Designing a minibinder against a purine NTP pyrophosphatase

The target was a bacterial non-canonical purine NTP pyrophosphatase.

Target sequence: MKIMKYITFATTNQRKINEAKAALADFGITVETKGLEIDEIQSHDPVKIAKFKAAEAFRLTGAPVVITDTSWEFRALNGFPGGYMKDVASWLKPTDFINLLSDYDDKTVSFIESIVYQDENQIKIFSQKYDGLCVNKPRGEGNSIEQVAEFDGFTIAERHDQGGFSHDPKEYVWYQFANWYSKLEK

Starting binder sequence: MKIELISKDVRRKSGYSSEKIFRKYRVVTDDGRRYTVYVETEPDVINIYIVDENGRRLNGVIIDPDDGEGNLLSEIEEFVRNLAEVLDRLR

All structures and binding effects described here were predicted by computer, and none was measured experimentally.

The first step made two replacements in the binder's helix, N82Q and L90I, and the predicted effect was strongly negative. Asn82 had nestled against the target's Asn179 and Trp180, hydrogen-bonding to Asn179 and the backbone of Gln176 and Trp180, while Leu90 had rested on the target's Phe27, Pro169 and Tyr175. The variant could not be placed reliably on the target. A longer amide or a beta-branched helix residue could each have spoiled the fit.

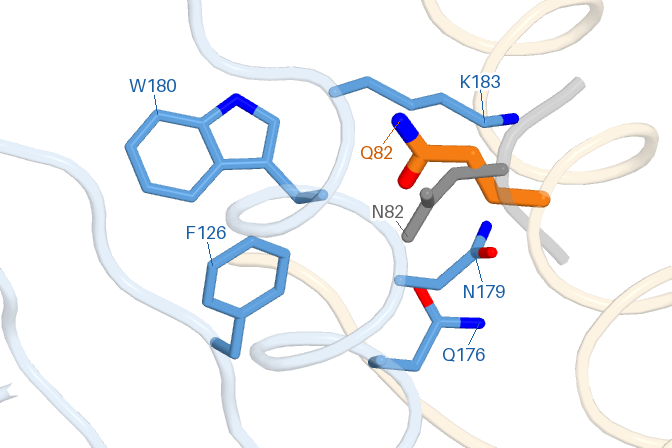
N82Q, with the old side chain gray, the new one orange, and target residues including Gln176, Asn179 and Trp180 blue. Throughout, dashed lines are the polar contacts of just the one model drawn; only those that persist from model to model count as bonds in the text.

With L58I in the fifth strand and F79N in the helix, the design was expected to be a stronger binder than the start. Leu58 had only grazed the target's Gln128 and Glu171, and isoleucine added just a brush with Lys170. Position 79 made no lasting contact either way, and the binder's Asn82 lost its packing on the target's Trp180. The contacts did not explain the gain, but this became the running best.

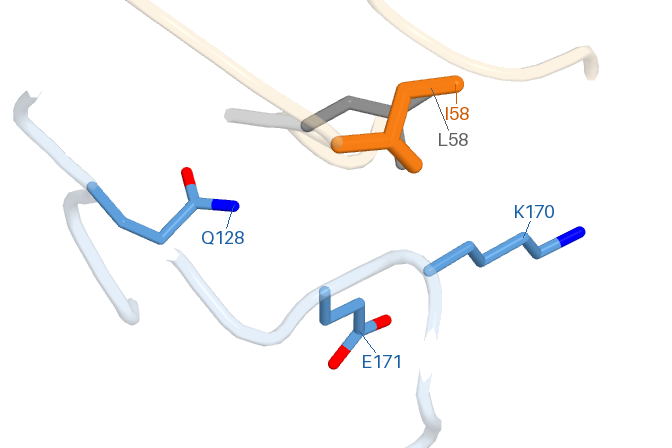
L58I beside the target's Gln128, Lys170 and Glu171.

Next, N59A in the fifth strand and L83Y in the helix were together predicted to be helpful. Alanine lay against the target's Gln176 as asparagine had, and Tyr83 skimmed the target's Lys170 and Gln176, where leucine had brushed only Gln176. The binder's Ile58 gained a backbone hydrogen bond to the target's Gln128 and Asn82 settled back on Trp180, although Arg56 lost a salt bridge to the target's Asp152. Perhaps the strand sat more snugly. Both replacements were carried forward.

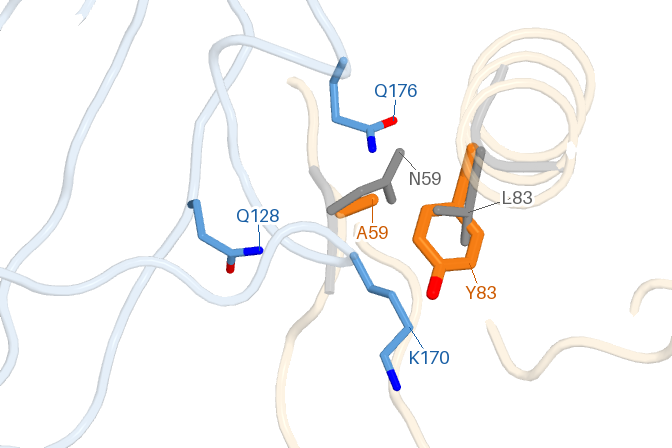
N59A and L83Y with the target's Gln128, Lys170 and Gln176.

D67Q in a loop and R89F in the helix were predicted to be harmless, leaving binding about level with the running best. Gln67 just reached the target's Ile123, where aspartate had made no stable contact. Phe89 gave up arginine's hydrogen bond to the backbone of the target's Asp26 but lay against both Asp26 and Phe27, which may have compensated. Neither replacement was kept.

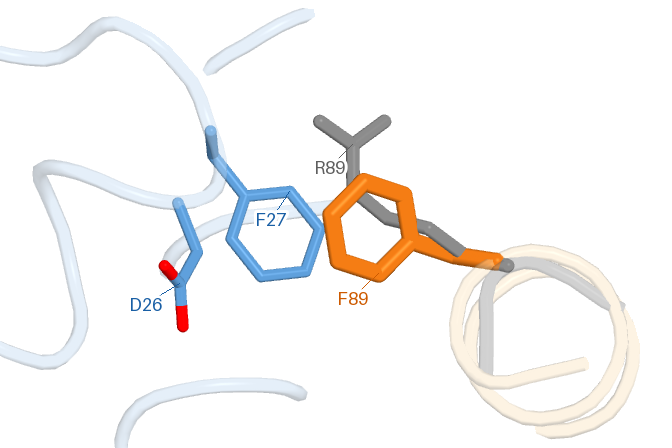
R89F next to the target's Asp26 and Phe27.

The helix replacements E85L and R89V gave a design predicted to bind far worse, and it was dropped. Glu85 had formed a hydrogen bond with the target's Asn179 and a salt bridge with its Lys183, and Arg89 had engaged the target's Asp26 and Phe27. No trustworthy model of the complex emerged, but neither aliphatic side chain could have supplied those polar bonds.

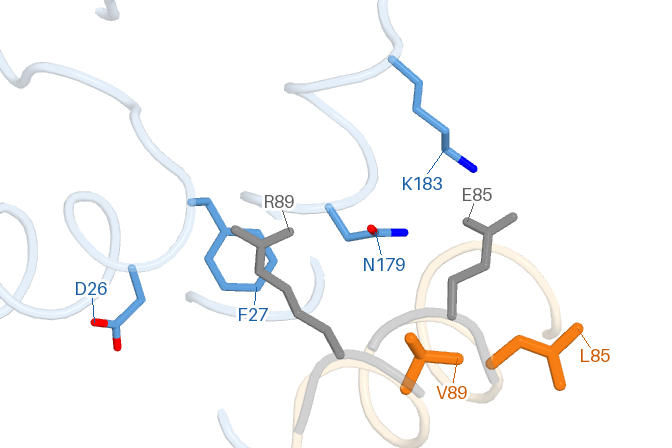
R89V and E85L, laid onto the earlier design's pose, near the target's Asp26, Phe27, Asn179 and Lys183.

For R56L in a loop and I62F in the fifth strand, the predicted effect was sharply negative. Leu56 could not keep arginine's salt bridge to the target's Glu171. Ile62 had fitted against the target's Val47, Ile125 and Ser127, pairing backbone to backbone with Ile125. Phenylalanine touched Val47, Lys51 and Ile125 but lost that pairing, suggesting that the ring pushed the strands apart. The running best stood.

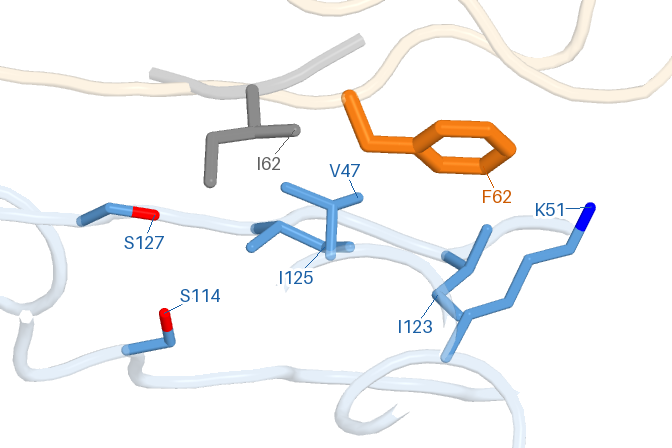
I62F among the target's Val47, Lys51, Ile125 and Ser127.

The next step, V61L in the fifth strand with E85G in the helix, was predicted to be very harmful. The binder shifted, and Leu61 met the target's Gln128 instead of Phe126, on which valine had sat. Gly85 lost glutamate's bonds to the target's Asn179 and Lys183. Valine suits strands and glycine tends to loosen helices, so either change may have contributed, and both were discarded.

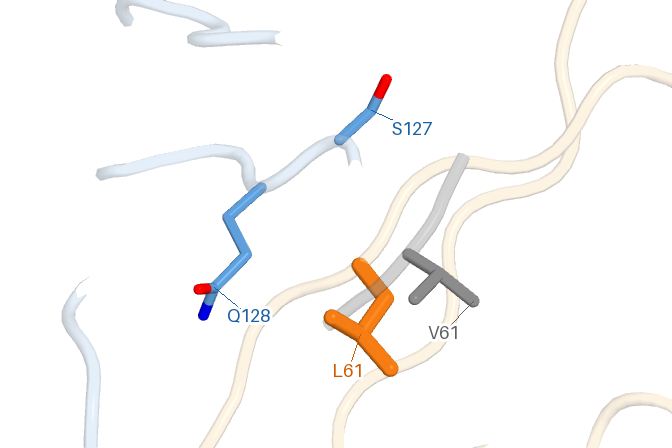
V61L near the target's Ser127 and Gln128, with the old binder laid onto the new pose.

A design carrying A59T in the fifth strand and E75L in the helix was expected to be a much weaker binder. Thr59 exchanged alanine's contact with the target's Gln176 for a backbone pairing with Ser127, and Leu75 lost glutamate's salt bridge to the target's Lys124. The binder moved, and its Val61 now paired with the target's Ile125, as though the strand had slipped by one residue. The variant was set aside.

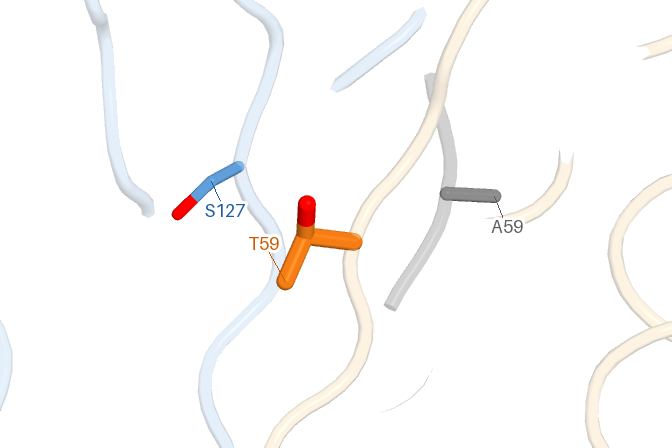
A59T by the target's Ser127, with the old binder laid onto the new pose.

With the loop replacements S17P and R57Q, the design was predicted to bind worse. Position 17 had no persistent target contact before or after. Arg57 had leaned on the target's Lys129 despite their shared positive charge, whereas glutamine made a backbone hydrogen bond to Gln128. Any relief of repulsion was apparently outweighed, perhaps because the binder's Asp64 lost its salt bridge to the target's Lys51. Neither change was retained.

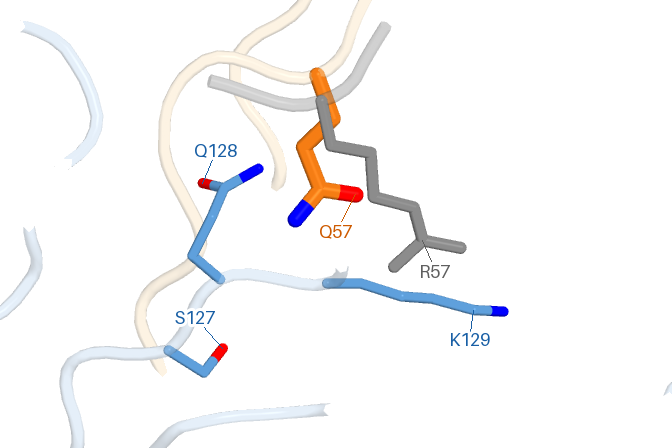
R57Q alongside the target's Ser127, Gln128 and Lys129.

R57F and I58N, where that Arg57 loop entered the fifth strand, had a large negative predicted effect. Phe57 still rested on the target's Lys129, but Asn58 lost isoleucine's backbone hydrogen bond to the target's Gln128 and its packing on Glu171, merely grazing Ser127. The binder also shifted, possibly because the start of the strand was less well anchored. The pair was rejected.

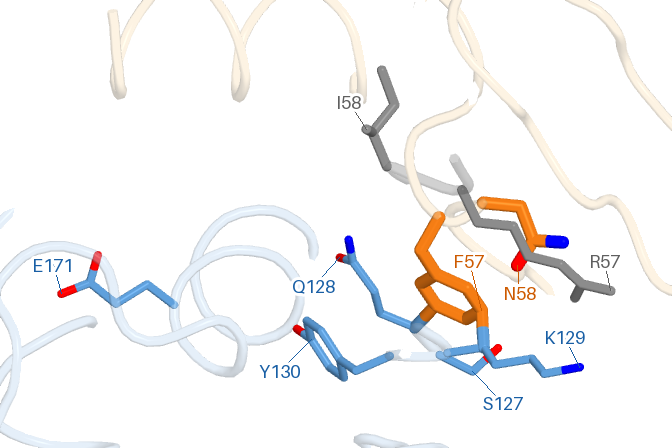
R57F and I58N with the target's Ser127, Gln128, Lys129 and Glu171.

R57E and E69L, both in loops, were predicted to be very harmful and were not kept. Glutamate might have attracted the target's Lys129, yet it left arginine's place against that residue and only brushed Gln128. Position 69 had no steady contact in either form. The binder's Ile58 and Ala59 also came away from the target's Glu171 and Gln176, hinting that packing mattered more here than matching charges.

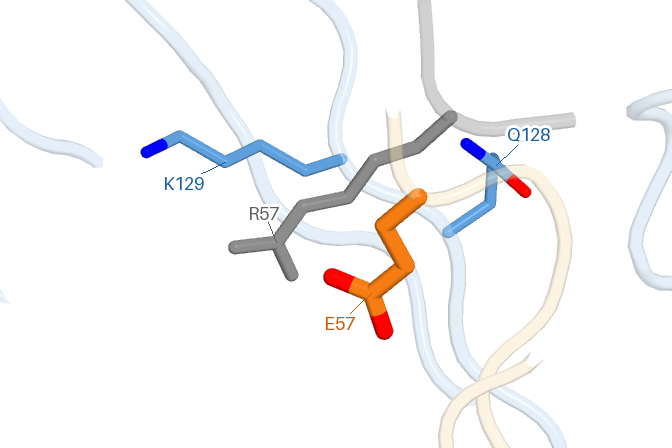
R57E near the target's Gln128 and Lys129.

Combining I62Q in the fifth strand with N82G in the helix gave what was expected to be a far weaker binder. Gln62 made a backbone hydrogen bond to the target's Ser127 but lost isoleucine's packing and its pairing with Ile125. Gly82 kept only faint contact with the target's Gln176 and Asn179 in place of asparagine's hydrogen-bond network. Two likely anchors went at once, so their costs could not be separated. The running best was unchanged.

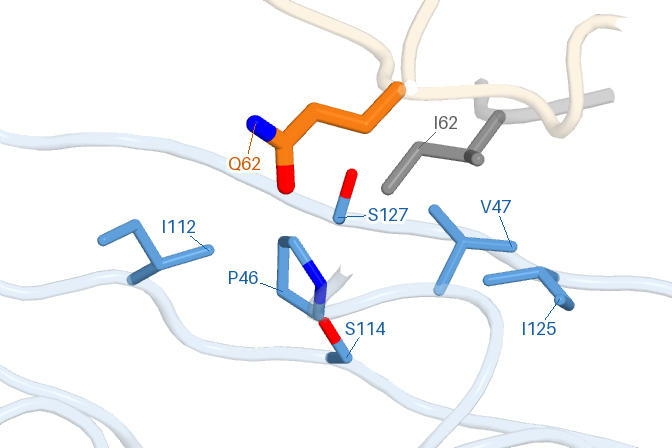
I62Q among target residues including Val47, Ile125 and Ser127.

After D67A in a loop and E85Y in the helix, the design was predicted to bind much worse. Like aspartate, Ala67 made no lasting contact. Tyr85 lay against the target's Phe27 and Asn179, but glutamate's bonds to Asn179 and Lys183 were gone and the binder changed position. Aromatic packing seemed a poor substitute for those polar links, and the pair was dropped.

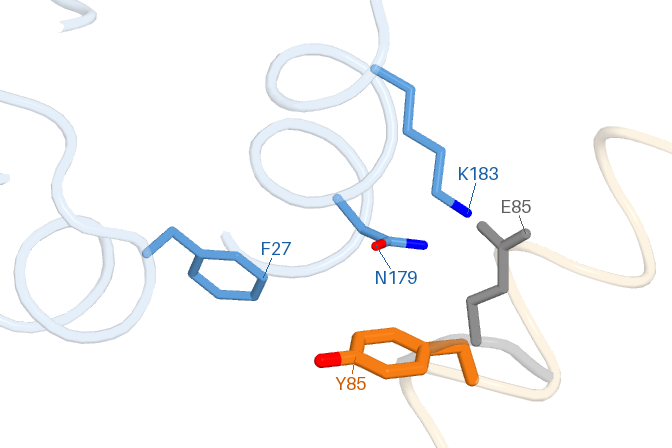
E85Y with the target's Phe27, Asn179 and Lys183.

The predicted effect of R57Y in the loop and I62N in the fifth strand was strongly negative, and neither was adopted. Tyr57 stayed against the target's Lys129, as arginine had. Asn62 preserved the backbone pairing and packing with the target's Ile125 but lost isoleucine's contacts with Val47 and Ser127. Pairing alone may have been insufficient without a well-fitted nonpolar side chain.

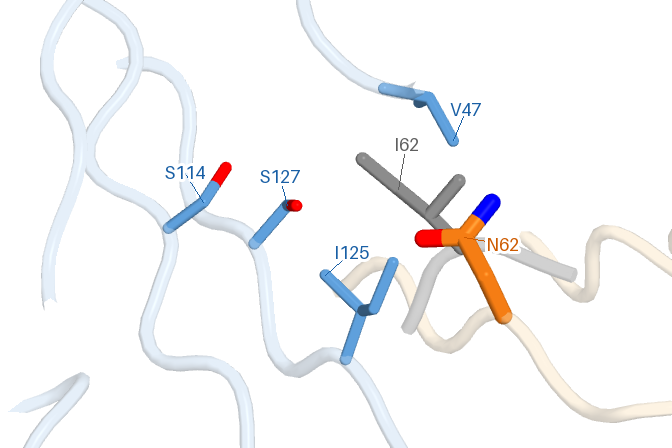
I62N beside the target's Val47, Ser114, Ile125 and Ser127.

E78Y and R89L, both in the helix, were predicted to be highly harmful. Glu78 had formed a salt bridge with the target's Lys124 and a hydrogen bond with Trp180, whereas tyrosine simply rested on Trp180. Leu89 stayed on the target's Phe27 without arginine's bond to Asp26. Since Phe89 had lost that bond with little predicted change, suspicion fell more on E78Y, though it was never tried alone. Both were discarded.

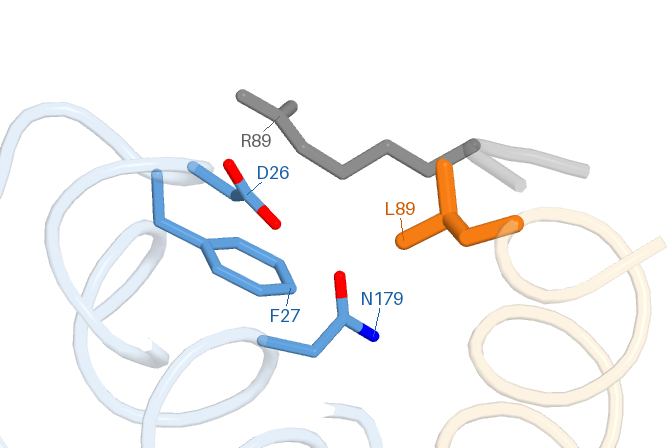
R89L near the target's Asp26, Phe27 and Asn179.

The best design overall came from the third step. It carried L58I, N59A, F79N and L83Y, had a confidently modelled interface, and was predicted to bind better than the start.

Final binder sequence: MKIELISKDVRRKSGYSSEKIFRKYRVVTDDGRRYTVYVETEPDVINIYIVDENGRRIAGVIIDPDDGEGNLLSEIEENVRNYAEVLDRLR

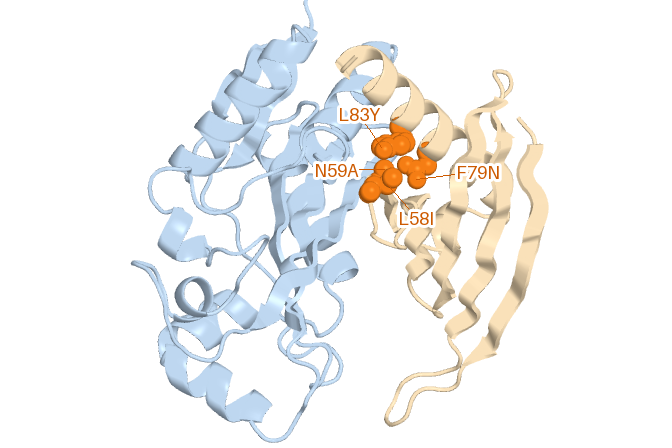
The final complex, with the target pale blue, the binder pale orange, and side chains that differ from the start as orange spheres.

The predictions favored a binder that gripped this target with a strand and a helix. On the strand, Gly60 and Ile62 paired with the backbone of the target's Ser127 and Ile125, while Val61 covered the target's Phe126. Position 62 appeared to need a medium-sized, branched, nonpolar side chain, since designs with an aromatic ring or an amide there fared far worse. Isoleucine at 58 and a small alanine at 59 accompanied the gains, and no design that replaced Arg57 did as well, despite the like charge beside it.

On the helix, the predictions favored a short amide at 82 to bond with the target's Gln176, Asn179 and Trp180, and acidic side chains at 75, 78 and 85 facing the target's Lys124 and Lys183. The binder's Val86, Leu87 and Leu90 supplied nonpolar packing, and position 89 accepted arginine or phenylalanine against the target's Phe27. The changes to avoid were those that traded these salt bridges for hydrophobic side chains, put glycine in the helix's contact face, or disturbed the strand pairing. Because replacements always came in pairs, each preference for a single position remained an inference.